# Side-chain replacements in a minibinder against a DUF1264 protein

The target is a bacterial DUF1264 domain-containing protein.

Target sequence: MNLYLDGFHFYADDMGRPVEAHHFCTHLTEELHQCTIFDSNTAEARLIGVEYIISERLFSGLADDEKRLWHSHHYETTSGLLVMPGIPESVETAAIRSLATTYGKTWHMWQVDRGDTLPLGIPQLMMGYTGDGQLDPALVTARDQRLGVSMEESRQARAAIPVPQPADGANSWESGQTSQLTIHTVPVRNRK

Starting binder sequence: NERELRALKKIRKAYKATLKALQELLEANKNSDGEIKDEIGEAIYKTLMKISKTEFRIRQLEQ

Modelled complex:
Amino acid sequence: MNLYLDGFHFYADDMGRPVEAHHFCTHLTEELHQCTIFDSNTAEARLIGVEYIISERLFSGLADDEKRLWHSHHYETTSGLLVMPGIPESVETAAIRSLATTYGKTWHMWQVDRGDTLPLGIPQLMMGYTGDGQLDPALVTARDQRLGVSMEESRQARAAIPVPQPADGANSWESGQTSQLTIHTVPVRNRK
Amino acid sequence: NERELRALKKIRKAYKATLKALQELLEANKNSDGEIKDEIGEAIYKTLMKISKTEFRIRQLEQ
């Protein structure tokens, strides 16, 4: 059973490259979710990435180098940026309350903002927004109109959700340097 | 094991029946106070989580 969520990612090394991300998520456990990410919620959607979501408890136990790959959800949930169209508001609020203290690790395989007709290149680490003013509001307006939702109304509906500050180590891009994949040529071992 | 698989399938059926009843309860309360709708919404979400977890375990056992 998949839950649908829509929000925005940016490349970990380039906040100026936002991508709208349509997540289809399943709980594996109460503390671990898995999502496929598409560029739309239509039948013609392209698979562009994956995300794993973990609880704060699991995140806090990660090695420091692993933490650098993860982003917090506290802003995306409380700001109304992350939405779940098509379910009752009270169910959405419950799901959002559960997500508010979680952390995501996201890889996009198809950089659809490049305009390529094939999924060229290598996977890229993606991050989520942590504050007002980071994402171009025109993108939110267009998304809200298309999906029949309102970030502003969602923010108000979620005002009572208590969300502590993100744990140290997440959102590594905020320090000014983060991780991103590159390719290196390596010899093939055990070649026949 | 076969015994566990049978029990989990029964549990899944019960959770799905509970989900349906909760959805009906939410509709019956669509004009009620926000606190009431929030309580029902929380129960729906938790039931969805239980269904998902149960289905994952069933799939593992059927491998």

All structures and outcomes below are computed predictions, and none has been measured in an experiment.

## Trial 1: D38L

The D38L mutant looks like a wash in predicted binding. Binder Asp38, on helix 2, only grazes target Ser90, whereas leucine packs against both Ser90 and Thr93. The extra contact brings no evident benefit, perhaps because these small polar residues offer leucine little hydrophobic surface. The starting sequence remains the working design.

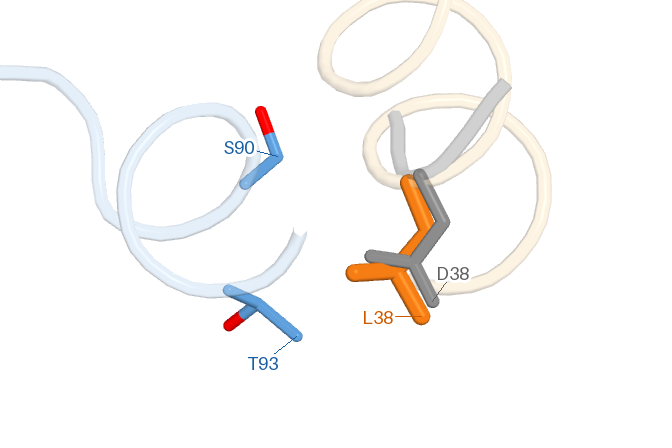
D38L beside target Ser90 and Thr93, with the old side chain in gray, the new one in orange and target residues in blue. Dashes in these pictures mark polar contacts in a single prediction; the text goes by what most predictions agree on, which may be fewer bonds.

## Trial 2: K37Q and G41H

K37Q and G41H on the binder: predicted binding is far down against the working design. On helix 2, Lys37 makes a backbone hydrogen bond to target Ser90, and Gly41 lightly touches target Ser90, Val91 and Ala94. The variant cannot be placed reliably on the target. Glutamine could in principle keep a backbone bond, so crowding by histidine is the likelier cause, although this trial does not separate the replacements.

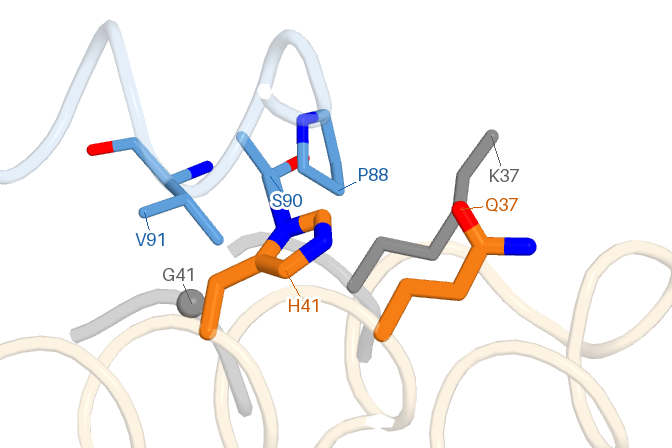
G41H and K37Q with target Pro88, Ser90 and Val91.

## Trial 3: Y45S

As a variant of the working design, Y45S is predicted to be a much weaker binder of the target. Binder Tyr45, in the middle of helix 2, hydrogen-bonds to target His27 and Ser98 and packs against His27, Ala94, Ala95 and Ser98. It thus bridges a strand and a helix of the target. With serine, no dependable complex emerges. Serine keeps a hydroxyl but presumably lacks the reach and surface to span this gap.

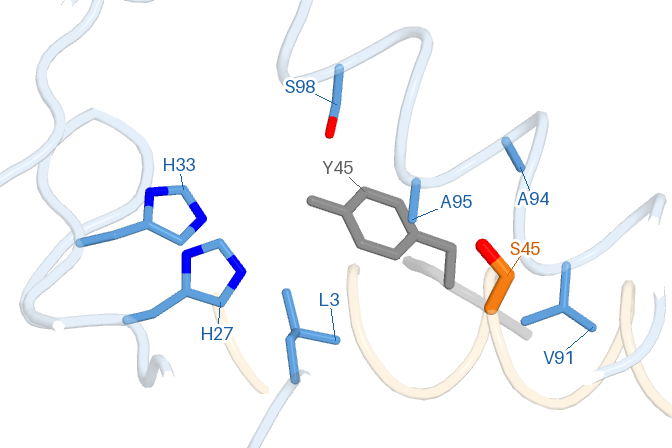
Y45S among target Leu3, His27, His33, Val91, Ala94, Ala95 and Ser98.

## Trial 4: D38G and Y45R

Where D38G and Y45R are made, this binder's predicted affinity falls steeply, and its position on the target becomes uncertain. Binder Asp38 has only a faint contact with target Ser90 to lose, while Tyr45 has its ring packing and its hydrogen bonds to target His27 and Ser98. Arginine probably suits the alanine-lined site poorly, and glycine may also loosen helix 2. Either could contribute.

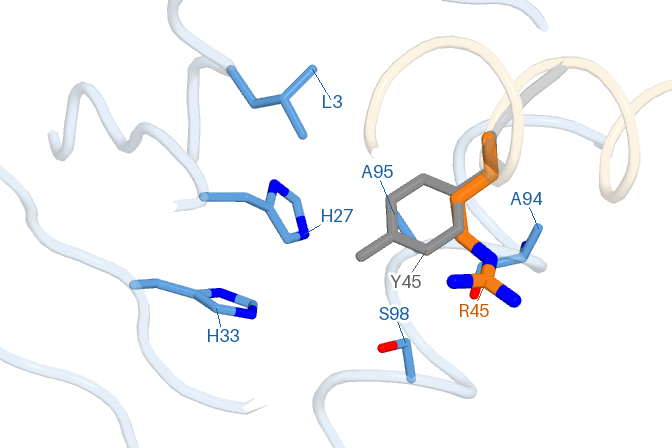
Y45R laid onto the earlier design's pose, near target Leu3, His27, His33, Ala94, Ala95 and Ser98.

## Trial 5: L26H

The L26H mutant looks like a step backward in the predictions. Leu26, on binder helix 1, rests against Pro88 in a target loop. Histidine keeps that contact and adds a hydrogen bond to target Ser90, while binder Ile51 gains packing against target Met1. These contacts do not explain the decline. One possibility is that partly burying a polar ring costs more than the new bond returns.

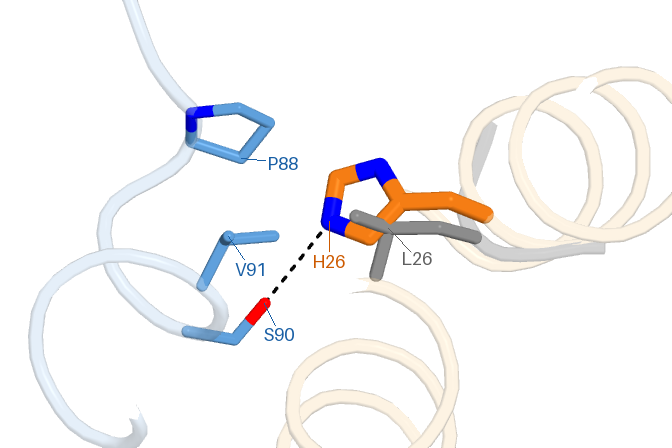
L26H with target Pro88, Ser90 and Val91.

## Trial 6: M49H

M49H on the binder: computed binding is down relative to the working design. Met49, on helix 2, lies against target His27 and Glu30, and the histidine variant has no well-defined binding position. A flexible, nonpolar methionine may follow this surface in a way that a rigid, polar ring cannot. The working design is still the starting sequence.

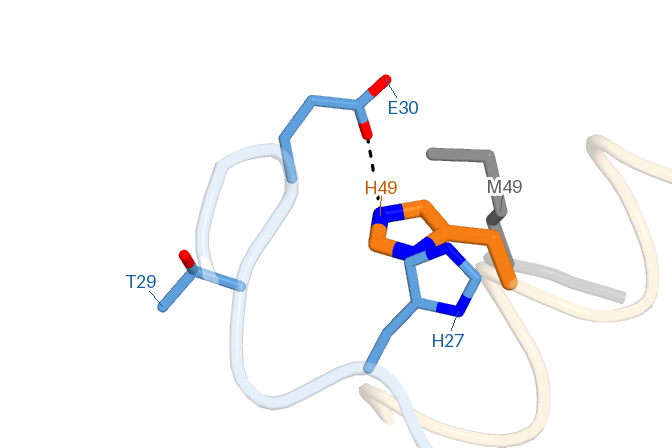
M49H beside target His27, Thr29 and Glu30.

## Trial 7: Q23E and K50Q

The variant carrying Q23E and K50Q is predicted to be a stronger binder than the working design. Position 23, on helix 1, makes no lasting target contact with either side chain. On helix 2, Lys50 has none either, and Gln50 just brushes target Glu30. Elsewhere, binder Tyr45 gains packing against target Leu3, and binder Lys53 against target Thr29.

The lower net charge or a subtle shift in seating may be responsible, but neither replacement can be credited alone. Both enter the working design.

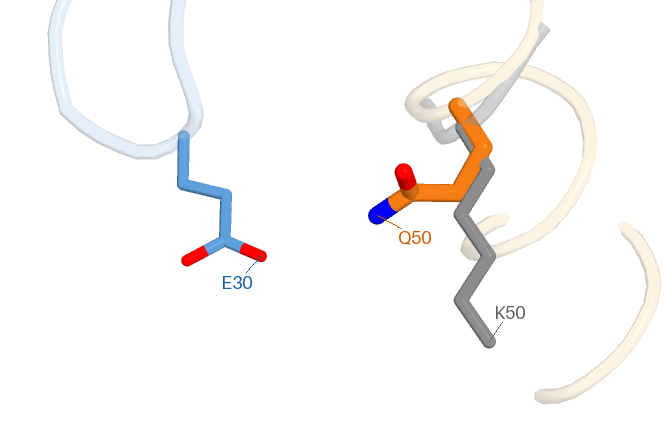
K50Q beside target Glu30.

## Trial 8: G41F

Where G41F is made, modelled affinity drops sharply. Binder Gly41 lies close to target Ser90, Val91 and Ala94, and with phenylalanine there the binder finds no reliable placement. Glycine's faint contacts probably mark a spot where helix 2 comes so near the target helix that a ring cannot fit. A residue can matter for the room it leaves.

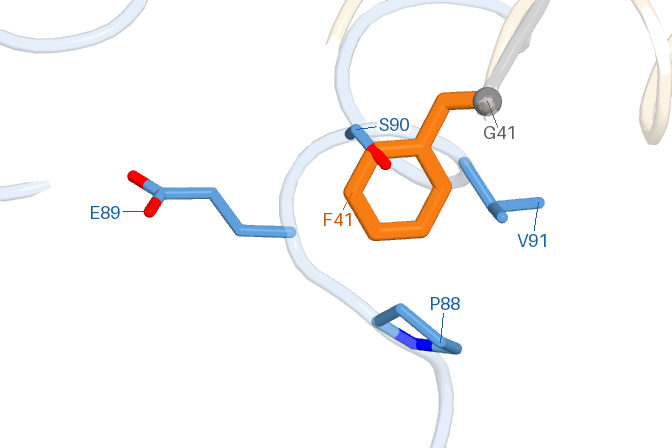
G41F laid onto the earlier design's pose, with target Pro88, Glu89, Ser90 and Val91.

## Trial 9: G41S and I51M

Honestly, the mutant with G41S and I51M looks like a large step backward in predicted binding. In the working design, Gly41 skims the target helix and Ile51, farther along helix 2, packs against target Met1. The variant yields no trustworthy complex. Even serine may be too large at position 41, which would fit the histidine and phenylalanine results, but I51M may share the blame.

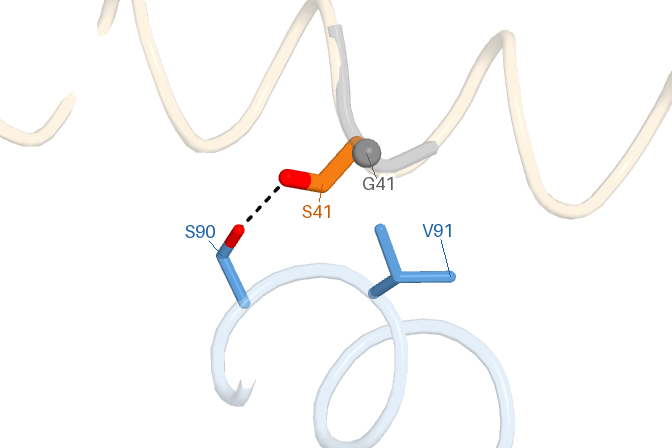
G41S next to target Ser90 and Val91.

## Trial 10: L48F

L48F on the binder: predicted binding is about flat against the working design. Leu48, on helix 2, contacts target Met1, and phenylalanine reaches Leu3 as well. Binder Tyr45 gains packing against target His27, but binder Ser52 loses its hydrogen bond to that residue's backbone. The site appears to have room for a larger hydrophobic group, with gains and losses perhaps cancelling. The working design is unchanged.

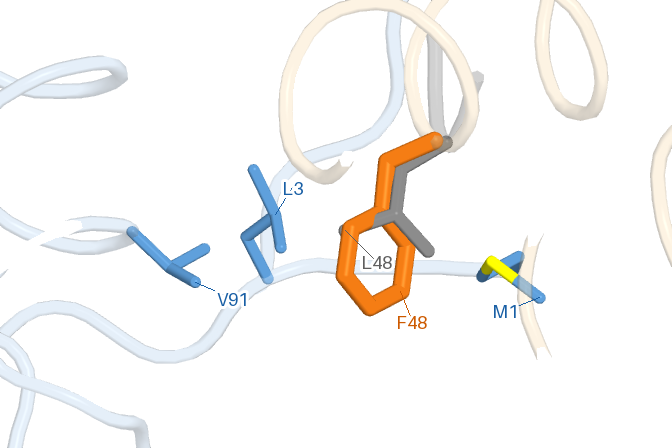
L48F with target Met1, Leu3 and Val91.

## Trial 11: D38E

As a variant of the working design, D38E is expected to bind about equally well. Glutamate keeps the negative charge and, like aspartate, hardly meets target Ser90. Binder Tyr45 picks up packing against target His27 without clear benefit. Together with D38L, this suggests that position 38 lies on a tolerant rim of the interface. Asp38 stays.

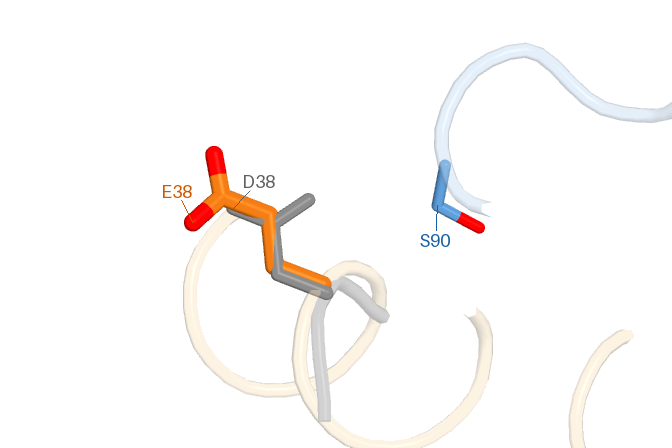
D38E beside target Ser90.

## Trial 12: E42D and I51M

Where E42D and I51M are made, this binder's computed affinity slips. Glu42, on helix 2, forms a salt bridge with target Arg97 and packs against Ala94. The shorter aspartate keeps only the bridge. Binder Met51 makes a fainter contact with target Met1 than isoleucine does. Packing is also lost between binder Tyr45 and target Leu3, and between binder Lys53 and target Glu30. The interface seems to loosen overall, though each replacement's share is unknown.

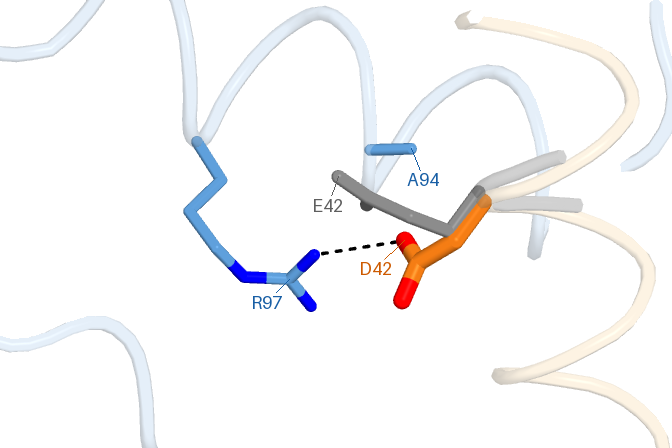
E42D with target Ala94 and Arg97.

## Trial 13: Y45T

The Y45T mutant looks like a major setback in the predictions. Binder Tyr45 now packs against target Leu3, Ala94, Ala95 and Ser98 and hydrogen-bonds to His27 and Ser98. With threonine, the bound arrangement is unresolved. As with serine, a hydroxyl on a short side chain is apparently no substitute for one held at the tip of an aromatic ring.

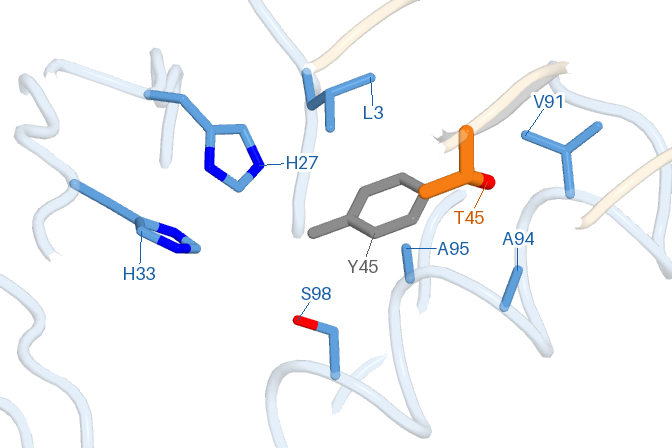
Y45T laid onto the earlier design's pose, among target Leu3, His27, His33, Val91, Ala94, Ala95 and Ser98.

## Trial 14: I44Y and K53R

I44Y and K53R on the binder: modelled binding is down from the working design. Both sit on helix 2. Tyr44 keeps isoleucine's contact with target Val91. Lys53 packs against target Thr29 and Glu30 and forms a salt bridge with Glu30, whereas arginine retains only the Thr29 contact. Binder Leu26 also loses its packing against target Pro88, possibly because of tyrosine's bulk. Either loss could matter, and keeping a charge does not guarantee keeping a salt bridge.

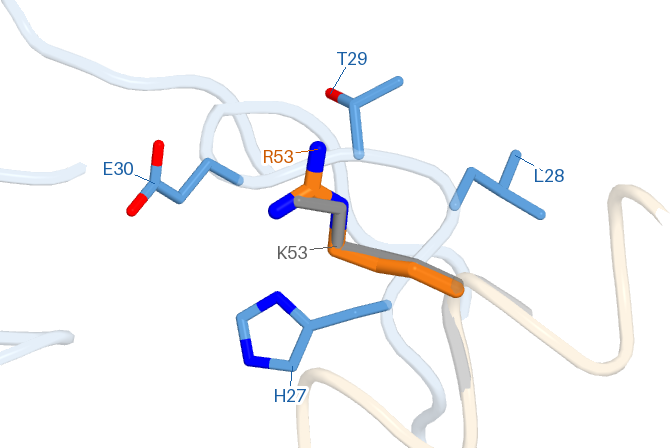
K53R beside target His27, Leu28, Thr29 and Glu30.

## Trial 15: E55Y

As a variant of the working design, E55Y is predicted to be a far weaker binder. Glu55, late in helix 2, hydrogen-bonds to the backbone of target Met1. The tyrosine variant cannot be positioned with confidence. A carboxylate is a good hydrogen-bond acceptor and may also be drawn to the target chain's amino terminus, a role that a bulky, neutral ring would probably fill poorly.

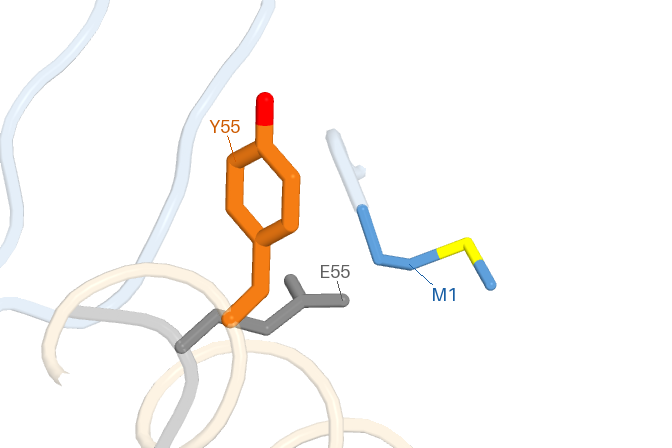
E55Y next to target Met1.

## Trial 16: L48M

Where L48M is made, this binder's predicted affinity climbs. Packing at binder position 48 shifts from target Met1 to Leu3, on a strand. Binder Ser52 also trades its hydrogen bond to the backbone of target His27 for one to the backbone of Met1. Phenylalanine reaches Leu3 too, but loses the first bond without gaining the second, so methionine's flexibility may allow a better local fit. L48M joins Q23E and K50Q in the working design.

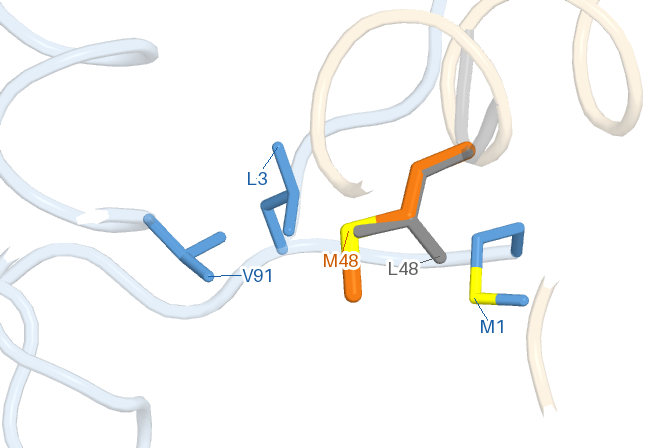
L48M with target Met1, Leu3 and Val91.

## Trial 17: L26P and I44M

The mutant with L26P and I44M looks like a long step backward in computed binding. Binder Leu26 rests on target Pro88, but proline holds no stable contact. Binder Met44 still packs against target Val91, as isoleucine does, and binder Met48 now joins it. Proline is the likelier culprit, since it also lacks the backbone NH that helps maintain helix 1, but the trial does not isolate it. Neither replacement is kept.

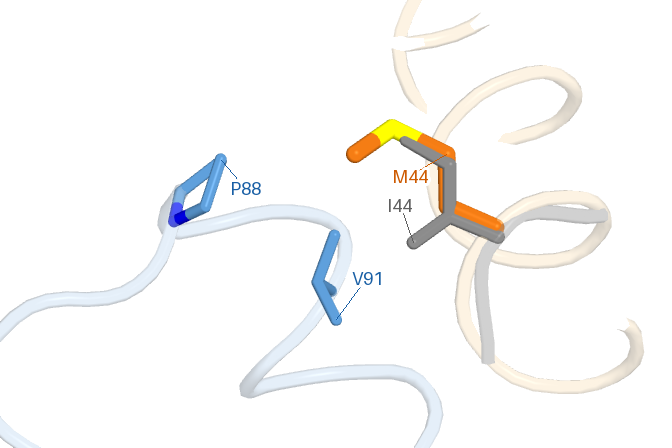
I44M near target Pro88 and Val91.

## Trial 18: K53I

K53I on the binder: predicted binding is up against the working design. Isoleucine gives up lysine's salt bridge with target Glu30, keeps the packing against Thr29 and Glu30, and extends it to His27. Meanwhile, binder Gln50 gains a hydrogen bond to target Glu30. A compact hydrophobic side chain may cover this strand better than lysine or arginine, while glutamine supplies the polar partner. K53I is carried forward.

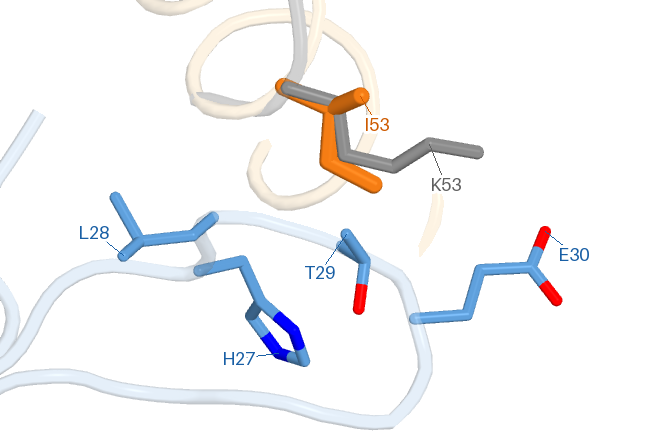
K53I beside target His27, Leu28, Thr29 and Glu30.

## The resulting design

The best design overall carries Q23E, L48M, K50Q and K53I. It is predicted to bind far better than the starting sequence, and its interface is modelled with confidence.

Final binder sequence: NERELRALKKIRKAYKATLKALEELLEANKNSDGEIKDEIGEAIYKTMMQISITEFRIRQLEQ

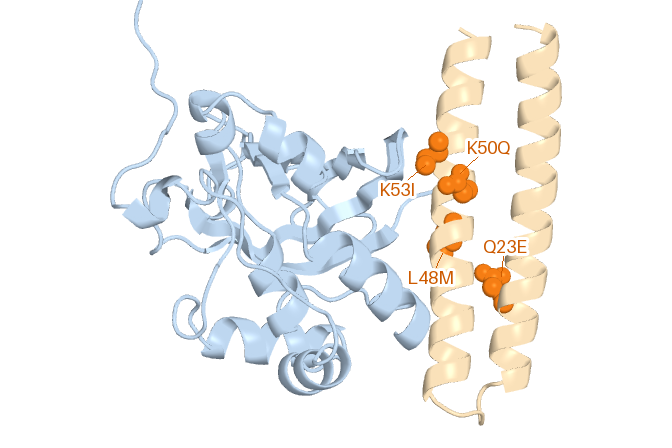
The whole final complex, with the target in pale blue, the binder in pale orange and side chains that differ from the start as orange spheres.

## What this target wants from a binder

The predictions favor an interface carried by binder helix 2, with tyrosine at position 45 linking target Leu3 and His27 to the helix bearing Ala94, Ala95 and Ser98. Along that target helix, they favor glycine at binder position 41, apparently for clearance. The best design also keeps the Lys37 backbone bond to target Ser90, Glu42 paired with target Arg97, and Ile44 against target Val91. From helix 1, nonpolar Leu26 covers target Pro88.

Near the target's strands, the predictions favor flexible methionines at binder positions 48 and 49 and a compact hydrophobic isoleucine at 53, with Ile51 and Phe56 packing against target Met1 and Leu28, respectively. Polar partners complete this patch: binder Glu55 for the target Met1 backbone, binder Ser52 for that backbone and target Thr26, and binder Gln50 for target Glu30.

Binder position 38 tolerates leucine or glutamate without gain. The predictions disfavor bulk at 41, short side chains at 45, histidine at 26 or 49, and tyrosine at 55. Arginine at 45 and proline at 26 also look best avoided, although each appears only alongside another replacement.